# Side-chain replacements in a nanobody against 5-hydroxyisourate hydrolase

The target was 5-hydroxyisourate hydrolase, an enzyme of uric acid breakdown. The site on it combined strands bearing leucine and proline side chains with loops carrying histidines, an aspartate, an arginine and a tyrosine, along with the end of the chain.

Target sequence: MGLSTHVLDTMHGGPAAGMEVALFTTEGDAATLVRRFTLNADGRSDGPLYDNSTLKTGTYRLVFDVAGYFKARGVALPEPNFLNKVSLDFGVAHADQHYHVPLLVSPWSYSTYRGS

Starting nanobody (VHH): EVQLLESGGGLVQPGGSLRLSCAASGFTVEDYMMSWVRQAPGKGPEWVSGIPGDGGRTYYADSVQGRFTISRDNSKNTLYLQMNSLRAEDTAVYYCARLDPDGSGGSGLWGFFGSRGQGTLVTVSS

Computed backbone of the complex, before any changes:
Amino acid sequence: MGLSTHVLDTMHGGPAAGMEVALFTTEGDAATLVRRFTLNADGRSDGPLYDNSTLKTGTYRLVFDVAGYFKARGVALPEPNFLNKVSLDFGVAHADQHYHVPLLVSPWSYSTYRGS
Amino acid sequence: EVQLLESGGGLVQPGGSLRLSCAASGFTVEDYMMSWVRQAPGKGPEWVSGIPGDGGRTYYADSVQGRFTISRDNSKNTLYLQMNSLRAEDTAVYYCARLDPDGSGGSGLWGFFGSRGQGTLVTVSS
Repeated sequence: MGLSTHVLDTMHGGPAAGMEVALFTTEGDAATLVRRFTLNADGRSDGPLYDNSTLKTGTYRLVFDVAGYFKARGVALPEPNFLNKVSLDFGVAHADQHYHVPLLVSPWSYSTYRGS
Repeated sequence: EVQLLESGGGLVQPGGSLRLSCAASGFTVEDYMMSWVRQAPGKGPEWVSGIPGDGGRTYYADSVQGRFTISRDNSKNTLYLQMNSLRAEDTAVYYCARLDPDGSGGSGLWGFFGSRGQGTLVTVSS
């Protein structure tokens, strides 16, 4: 349970099932892909992105394909889309803690916060 | 302990209005993202509206945008949902819910929320 994410589709009021997500480690301007995954029916990955024993201190980026998700749901979006991909750059200062990185998103806005 | 108590539901005609209340105890509502979630009979739950703890902008599902208004009164530790221009499809049990800060919840929509009340029934019928 070292790193997790959870996406709520605030337009339709439910989990963002099927959204494509990419996780990176970052150093300066460089980013290294760790994995790509598709959110399941609960709006989560199918397992932890890291567990407590593999999460490391450092900086990370999650990239959410928001426009792709809403287009797949049949939402008519302008061209170019207001939100295309949403990137969250965050830091892990304490590798022995759990980091939960949720996204609440519509085609026009998003919010995130660190859970406790 | 965290407790949430919804009230204000009832029978109303289409086009009418209701104001729901949610009295919270065991935590401070302004410290959390608070939401209203509804569940129509025989249907899955649907997130309706949310208000962030820091007083930022409020959020609404497309189905209620422009008709419902979420608000809170921090001095009373109480969340509200003003529902105007009600329609038959708004018939549901309405729950006040606190977003789960740990992401440890269960499946589906309810997995986003660590705490919710017992709900208050809103019936929109002529």

Residues are numbered sequentially along each chain, not by an antibody scheme. Each mutant was made from the working design, meaning the best nanobody up to that point. All structures and binding effects were computed, and experiments would be needed to confirm them.

## Gly103Thr

Gly103, in the binder's CDR3, made a backbone hydrogen bond to target Arg44. With threonine there, the mutant was expected to be a far weaker binder and was dropped. It could not be placed reliably on the target, so the cause is uncertain, but the loop may need glycine's small size or backbone freedom.

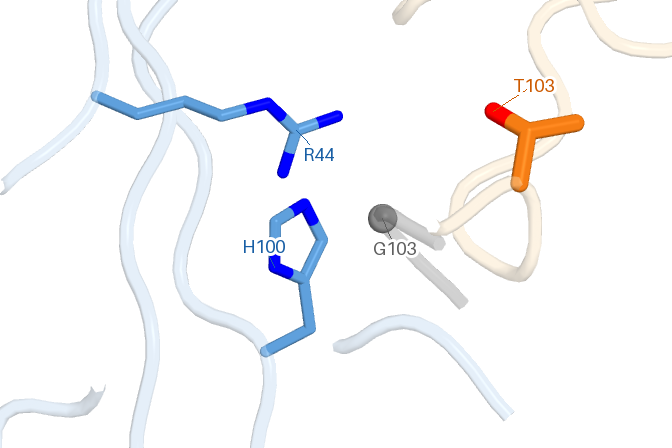
Gly103Thr laid onto the earlier pose near target Arg44 and His100, with the old residue in gray, the new one in orange and target residues in blue. Each close-up shows one of several predicted models, with close polar atoms joined by dashes; the text counts only contacts that most of the models share.

## Phe112Thr

Phe112 in CDR3 rested against target His6, Val7, Leu8 and Pro15. Threonine was expected to make a much weaker binder, and phenylalanine stayed. No dependable binding arrangement emerged; a small polar side chain probably covered this largely nonpolar patch poorly.

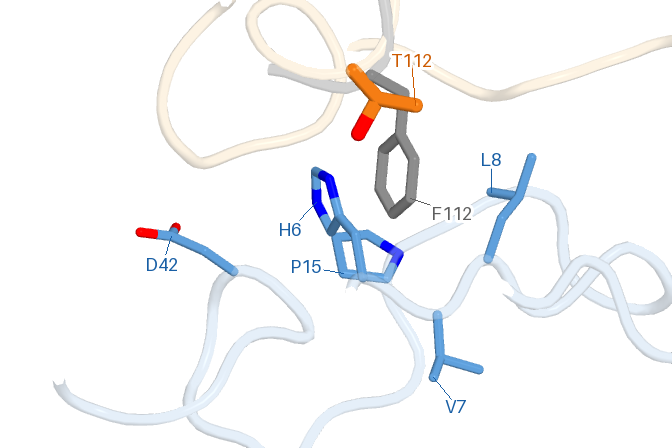
Phe112Thr overlaid on the earlier pose, with target His6, Val7, Leu8 and Pro15.

## Gly103Tyr + Gly108Asn + Phe112Trp

In CDR3, Gly103 and Gly108 made backbone hydrogen bonds to target Arg44 and Asp42, respectively, while Phe112 covered the patch around target Leu8. Enlarging all three gave what was expected to be a far weaker binder, which was set aside. Its position on the target was uncertain. Losing Gly103 was a plausible cause, though the three effects could not be separated.

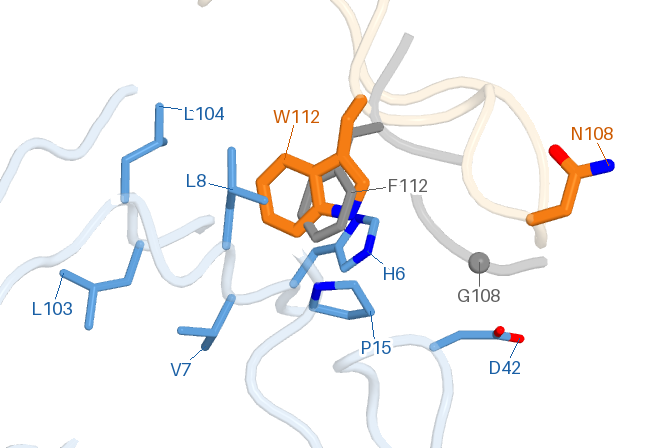
Phe112Trp and Gly108Asn with target His6, Leu8, Pro15, Asp42 and their neighbours.

## Pro52Ile

Pro52 in CDR2 had no consistent contact with the target. The isoleucine mutant was expected to be a stronger binder and became the working design. Ile52 lay against target Tyr113, suggesting that its branched hydrocarbon buried ring surface that proline had left uncovered.

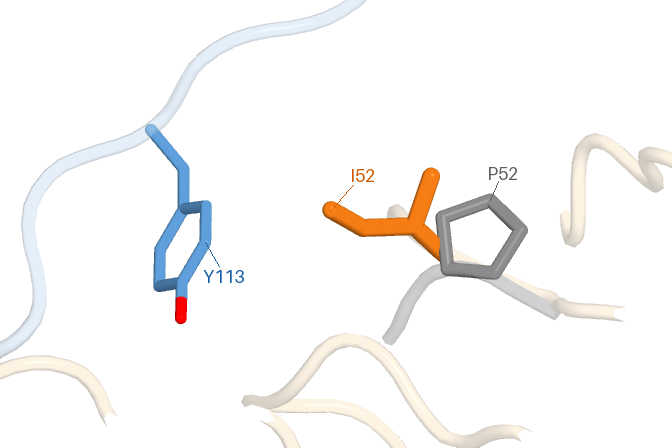
Pro52Ile beside target Tyr113.

## Ile52Val + Asp102Tyr + Gly103Ile

Binder Ile52 touched target Tyr113. In CDR3, Asp102 grazed target His98 and His100, and Gly103 bonded to target Arg44. A far weaker binder was expected from this combination, so the working design stood. No trustworthy complex was available to explain the loss. All three mutants that replaced Gly103 had fared this way, which pointed to that position without clearing the other replacements.

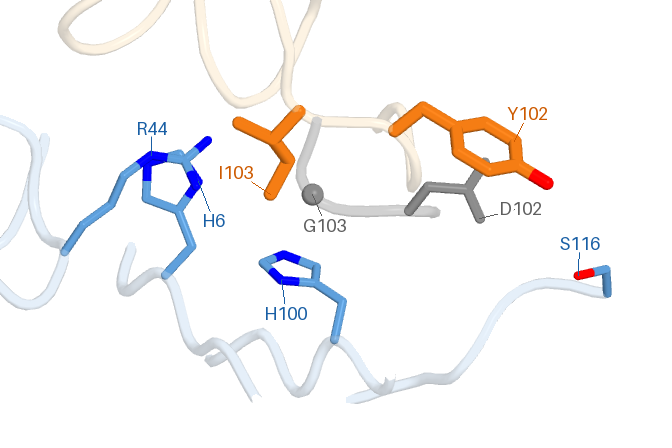
Gly103Ile and Asp102Tyr superimposed on the earlier pose, near target His6, Arg44, His100 and Ser116.

## Tyr59Thr

Tyr59 in CDR2 formed a hydrogen bond with target Ser111. The threonine mutant was expected to be about as strong a binder and was not adopted. Thr59 made no lasting contact, so the original bond apparently added little, perhaps because water could serve the same polar groups.

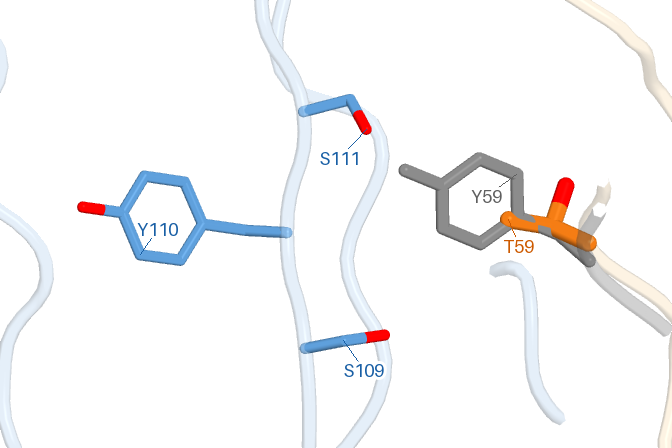
Tyr59Thr near target Ser109, Tyr110 and Ser111.

## Met33Phe + Leu99Glu + Phe112Leu

Met33 in CDR1 touched target Leu104. Leu99 in CDR3 leaned on target Tyr113 and made a backbone hydrogen bond to it, while binder Phe112 covered target His6, Val7, Leu8 and Pro15. Together the replacements were expected to give a stronger binder, and all three were carried forward.

Phe33 reached both Leu104 and Tyr113 of the target. Glu99 lay against target His6 and Tyr113, hydrogen bonding to the latter, and Leu112 met target His6, Pro15 and Arg44. Elsewhere, binder Asp31 and Tyr32 engaged target Ser116, and binder Tyr59 reached target Leu104. The hydrogen bonds from binder Asp62 to target Met11 and from binder Gly103 to target Arg44 disappeared, as did the contact of binder Pro101 with target Gly115. Broader aromatic packing and a polar partner for the tyrosine may both have helped, but no single replacement could take the credit.

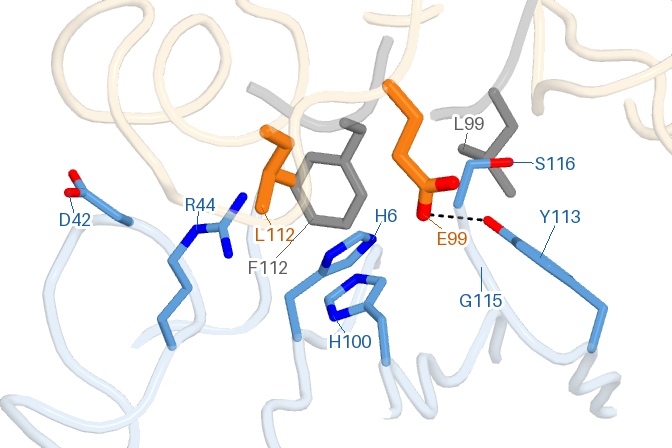
Phe112Leu and Leu99Glu among target residues including His6, Arg44 and Tyr113.

## Asp100Tyr

Asp100 in CDR3 made a backbone hydrogen bond to target Arg44. The tyrosine mutant, expected to be a weaker binder, was discarded. That bond survived, but binder Tyr59 lost its bond to target Ser111 and binder Pro101 came away from target Ser116. The bulky ring may have shifted the loop, or removing a negative charge near the arginine may have been costly.

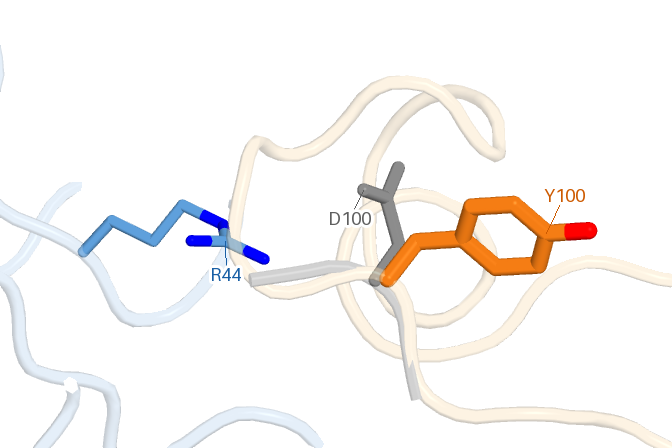
Asp100Tyr next to target Arg44.

## Gly111Ser

Gly111 in CDR3 also made a backbone hydrogen bond to target Arg44. Serine left the expected binding strength essentially unchanged, and glycine was retained. Binder Ser111 kept the bond and added a contact with target Asp42, so a small side chain seemed to fit without offering much.

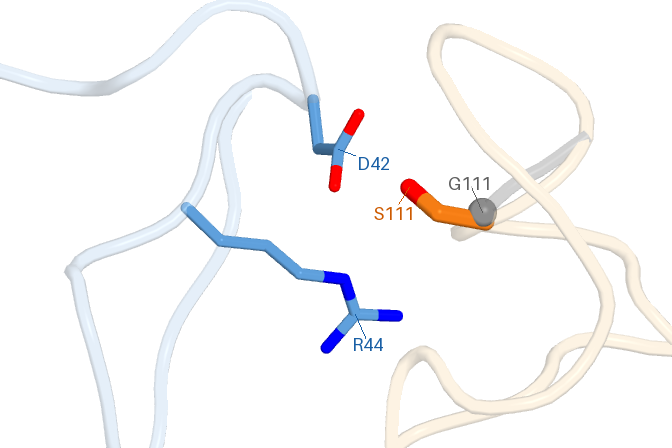
Gly111Ser with target Asp42 and Arg44.

## Gly111Glu

The same binder glycine, bonded to target Arg44, was next changed to glutamate. This mutant was expected to be a weaker binder and was not kept. Glu111 preserved the bond and pressed against target Asp42 and Arg44, while binder Leu112 lost touch with target Pro15. The new carboxylate sat close to that of the aspartate, making charge repulsion the likely difference from serine.

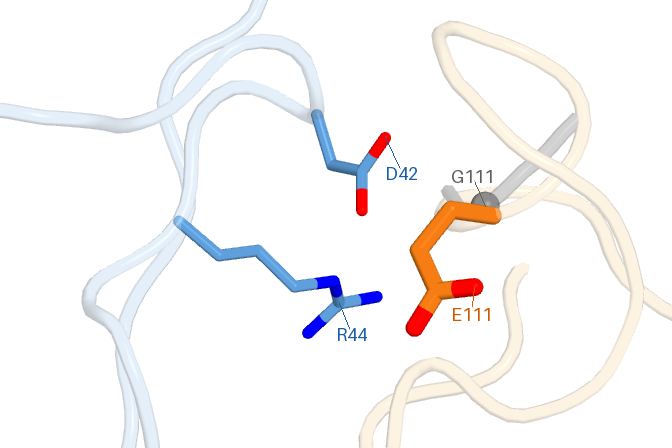
Gly111Glu with target Asp42 and Arg44.

## Gly108Glu

Gly108 in CDR3 held target Asp42 through a backbone hydrogen bond. With glutamate, a binder of similar strength was expected, and the working design did not change. Glu108 maintained the bond and touched target Ala41, while binder Leu112 parted from target Pro15. The acid may have been tolerated here because its charge could point away from the aspartate.

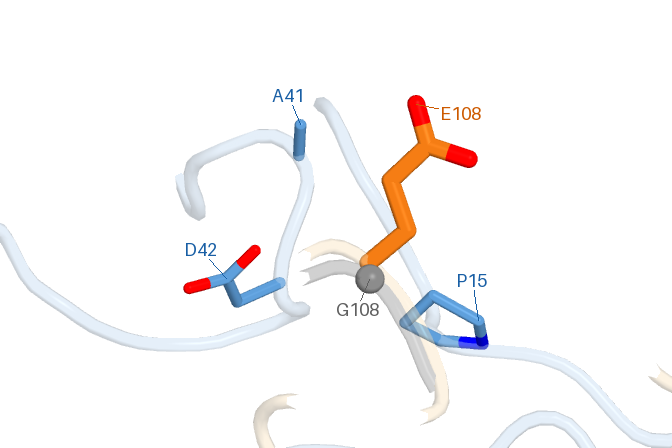
Gly108Glu near target Pro15, Ala41 and Asp42.

## Phe33Met + Pro101Phe + Gly108Ser

Binder Phe33 spanned target Leu104 and Tyr113. Pro101 in CDR3 touched target His100 and Ser116 and made a backbone hydrogen bond to target Arg44, while binder Gly108 bonded to target Asp42. The mutant was expected to be neither a stronger nor a weaker binder and was not taken forward.

Phe101 added contact with target His98 and a bond between its backbone and that of target Ser116, which binder Glu99 also engaged. Ser108 kept the bond glycine had made. However, Met33 no longer reached target Leu104, binder Tyr59 lost its bond to target Ser111, and binder Leu112 left target Pro15. Gains and losses may have cancelled.

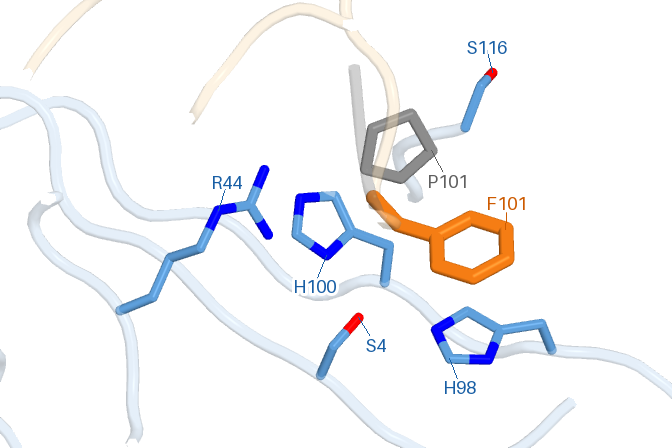
Pro101Phe in the triple mutant, with target Ser4, Arg44, His98, His100 and Ser116.

## Phe33Leu

Binder Phe33, lying across target Leu104 and Tyr113, was now replaced alone. Leucine was expected to yield a far weaker binder, so phenylalanine remained. Leu33 touched only the tyrosine, and a restored backbone bond between binder Asp62 and target Met11 did not compensate. The aromatic ring probably bridged two target side chains that neither leucine nor methionine had covered at once.

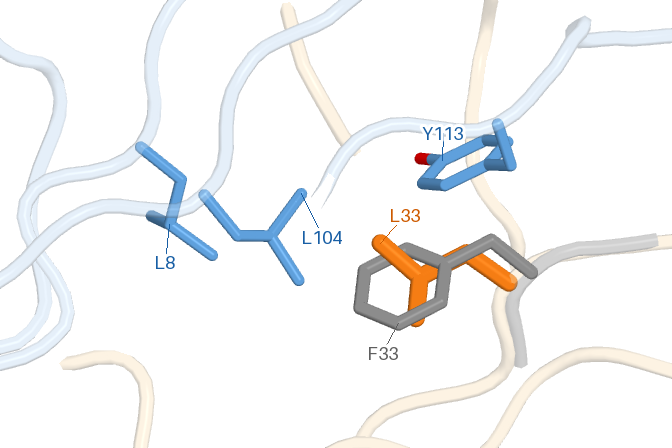
Phe33Leu with target Leu8, Leu104 and Tyr113.

## Ile52Leu + Ser107Asn + Gly111Ala

Binder Ile52 sat against target Tyr113. In CDR3, Ser107 brushed target Asp42 and Gly111 bonded to target Arg44. The result was expected to be a comparable binder, and none of the replacements was kept. All three contacts persisted, Ala111 additionally touched target Asp42, and binder Asp62 bonded to target Met11. These modest changes seemed to be accommodated, although opposing effects could not be excluded.

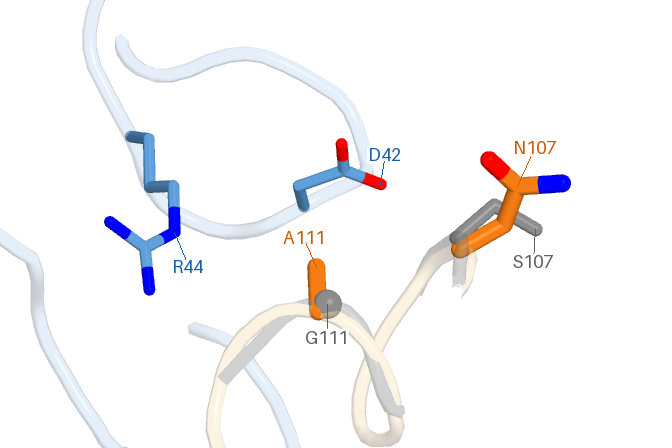
Gly111Ala and Ser107Asn near target Asp42 and Arg44.

## Ile52Met

Binder Ile52, in contact with target Tyr113, was exchanged for methionine. A weaker binder was expected, and isoleucine stayed. Met52 still met the tyrosine, and binder Asp62 gained its bond to target Met11, so the contacts did not explain the decline. Methionine's more flexible chain may have been costlier to hold in place.

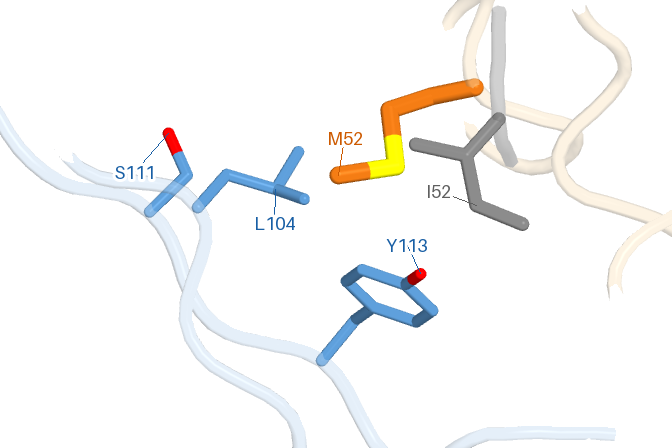
Ile52Met near target Leu104, Ser111 and Tyr113.

## Pro101Phe

Binder Pro101 lay against target His100 and Ser116, with a backbone hydrogen bond to target Arg44. On its own, phenylalanine was expected to make a stronger binder, and it entered the working design.

Phe101 kept those contacts, reached target His98 and formed a backbone-to-backbone bond with target Ser116. Binder Glu99 also bonded to that serine's backbone. The ring probably suited the two histidines, and unlike proline, phenylalanine has a backbone NH available for bonding. This result suggested that Phe33Met, Gly108Ser or both had masked the benefit earlier, with the Phe33Leu result pointing toward position 33.

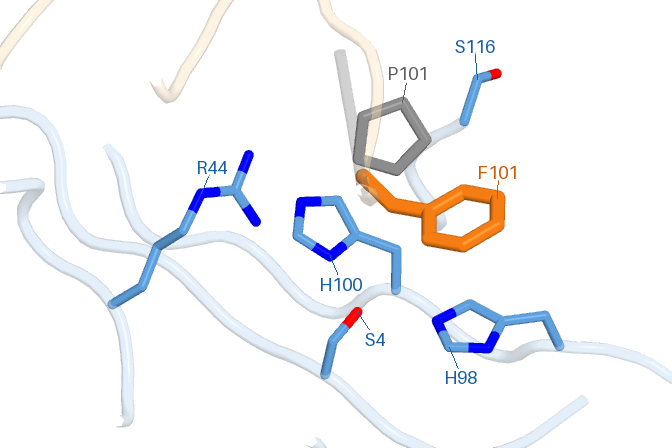
Pro101Phe alone, with target Ser4, Arg44, His98, His100 and Ser116.

## Leu112Ser

In the updated working design, Leu112 rested on target His6 and Leu8. The serine mutant was expected to be a weaker binder and was rejected. Ser112 still touched target His6 and hydrogen bonded to target Arg44, but no longer reached target Leu8. Binder Glu99 traded its bond to target Ser116 for one to target His100. The new polar contacts apparently did not repay the lost hydrophobic packing.

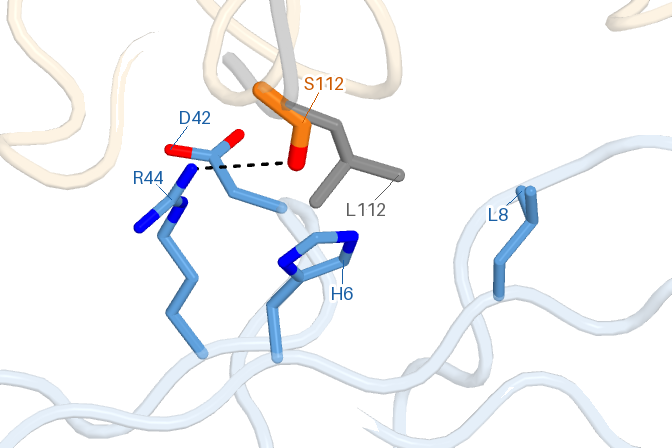
Leu112Ser with target His6, Leu8, Asp42 and Arg44.

## Leu112Asn

Binder Leu112, still against target His6 and Leu8, was then replaced with asparagine. Again the expectation was a weaker binder, and leucine was retained. Asn112 hydrogen bonded to target His6, Arg44 and the backbone of Asp42, yet lost target Leu8. Binder Glu99 and Phe101 lost their bonds to target Ser116, and binder Leu109 left target Gly14. Polar groups must shed water to bond at an interface, which may explain why the new bonds failed to offset these losses.

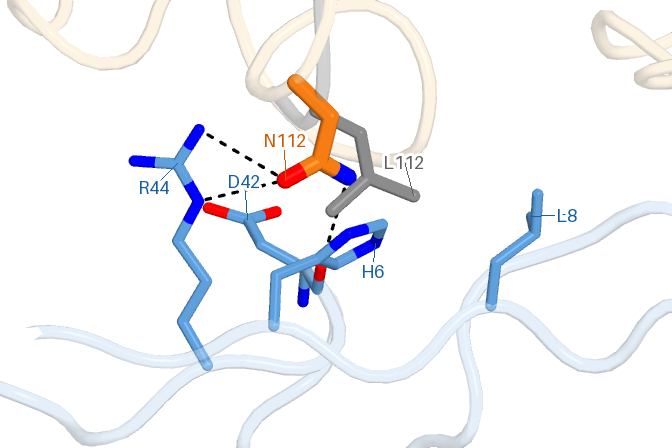
Leu112Asn with target His6, Leu8, Asp42 and Arg44.

## The resulting design

The best design overall carried Met33Phe + Pro52Ile + Leu99Glu + Pro101Phe + Phe112Leu. It was expected to be a far stronger binder than the starting nanobody, and its interface was modelled with confidence.

Final sequence: EVQLLESGGGLVQPGGSLRLSCAASGFTVEDYFMSWVRQAPGKGPEWVSGIIGDGGRTYYADSVQGRFTISRDNSKNTLYLQMNSLRAEDTAVYYCAREDFDGSGGSGLWGLFGSRGQGTLVTVSS

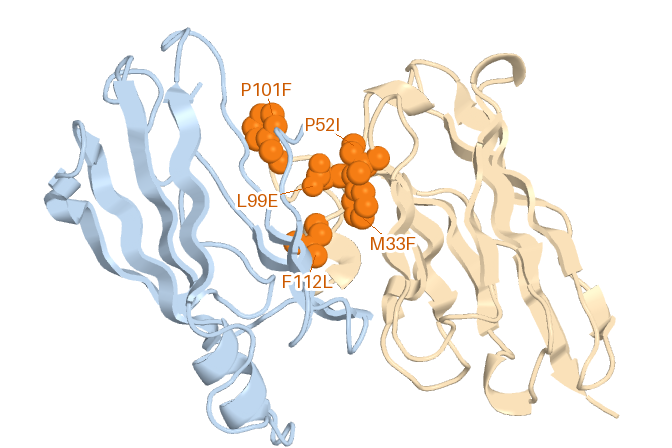
The whole final complex, with the target in pale blue, the binder in pale orange and side chains that differ from the start as orange spheres.

## What this target wants from a binder

The predictions favored hydrophobic cover for target Leu8, Leu104 and Tyr113. An aromatic ring at binder position 33 touched all three in the final design, supported by a branched aliphatic residue at 52 against the tyrosine. They also favored phenylalanine at binder position 101, beside target His98 and His100, and a sizeable nonpolar residue such as leucine at 112, over target His6 and Leu8.

Binder Glu99 hydrogen bonded to target His6, Tyr113 and Ser116, although its contribution was never isolated. Backbone bonds tied CDR3 to target Asp42 and Arg44. Framework Trp47 and Asp62, which were never varied, held the target segment from Leu8 to Gly13. Binder positions 59 and 108 tolerated some change, as did 111 with small side chains.

The predictions argued against leucine at binder position 33, methionine at 52, tyrosine at 100, an acid at 111 and small polar residues at 112. They also favored leaving Gly103 alone. Extra hydrogen bonds were not enough to raise expected affinity where nonpolar packing was given up for them.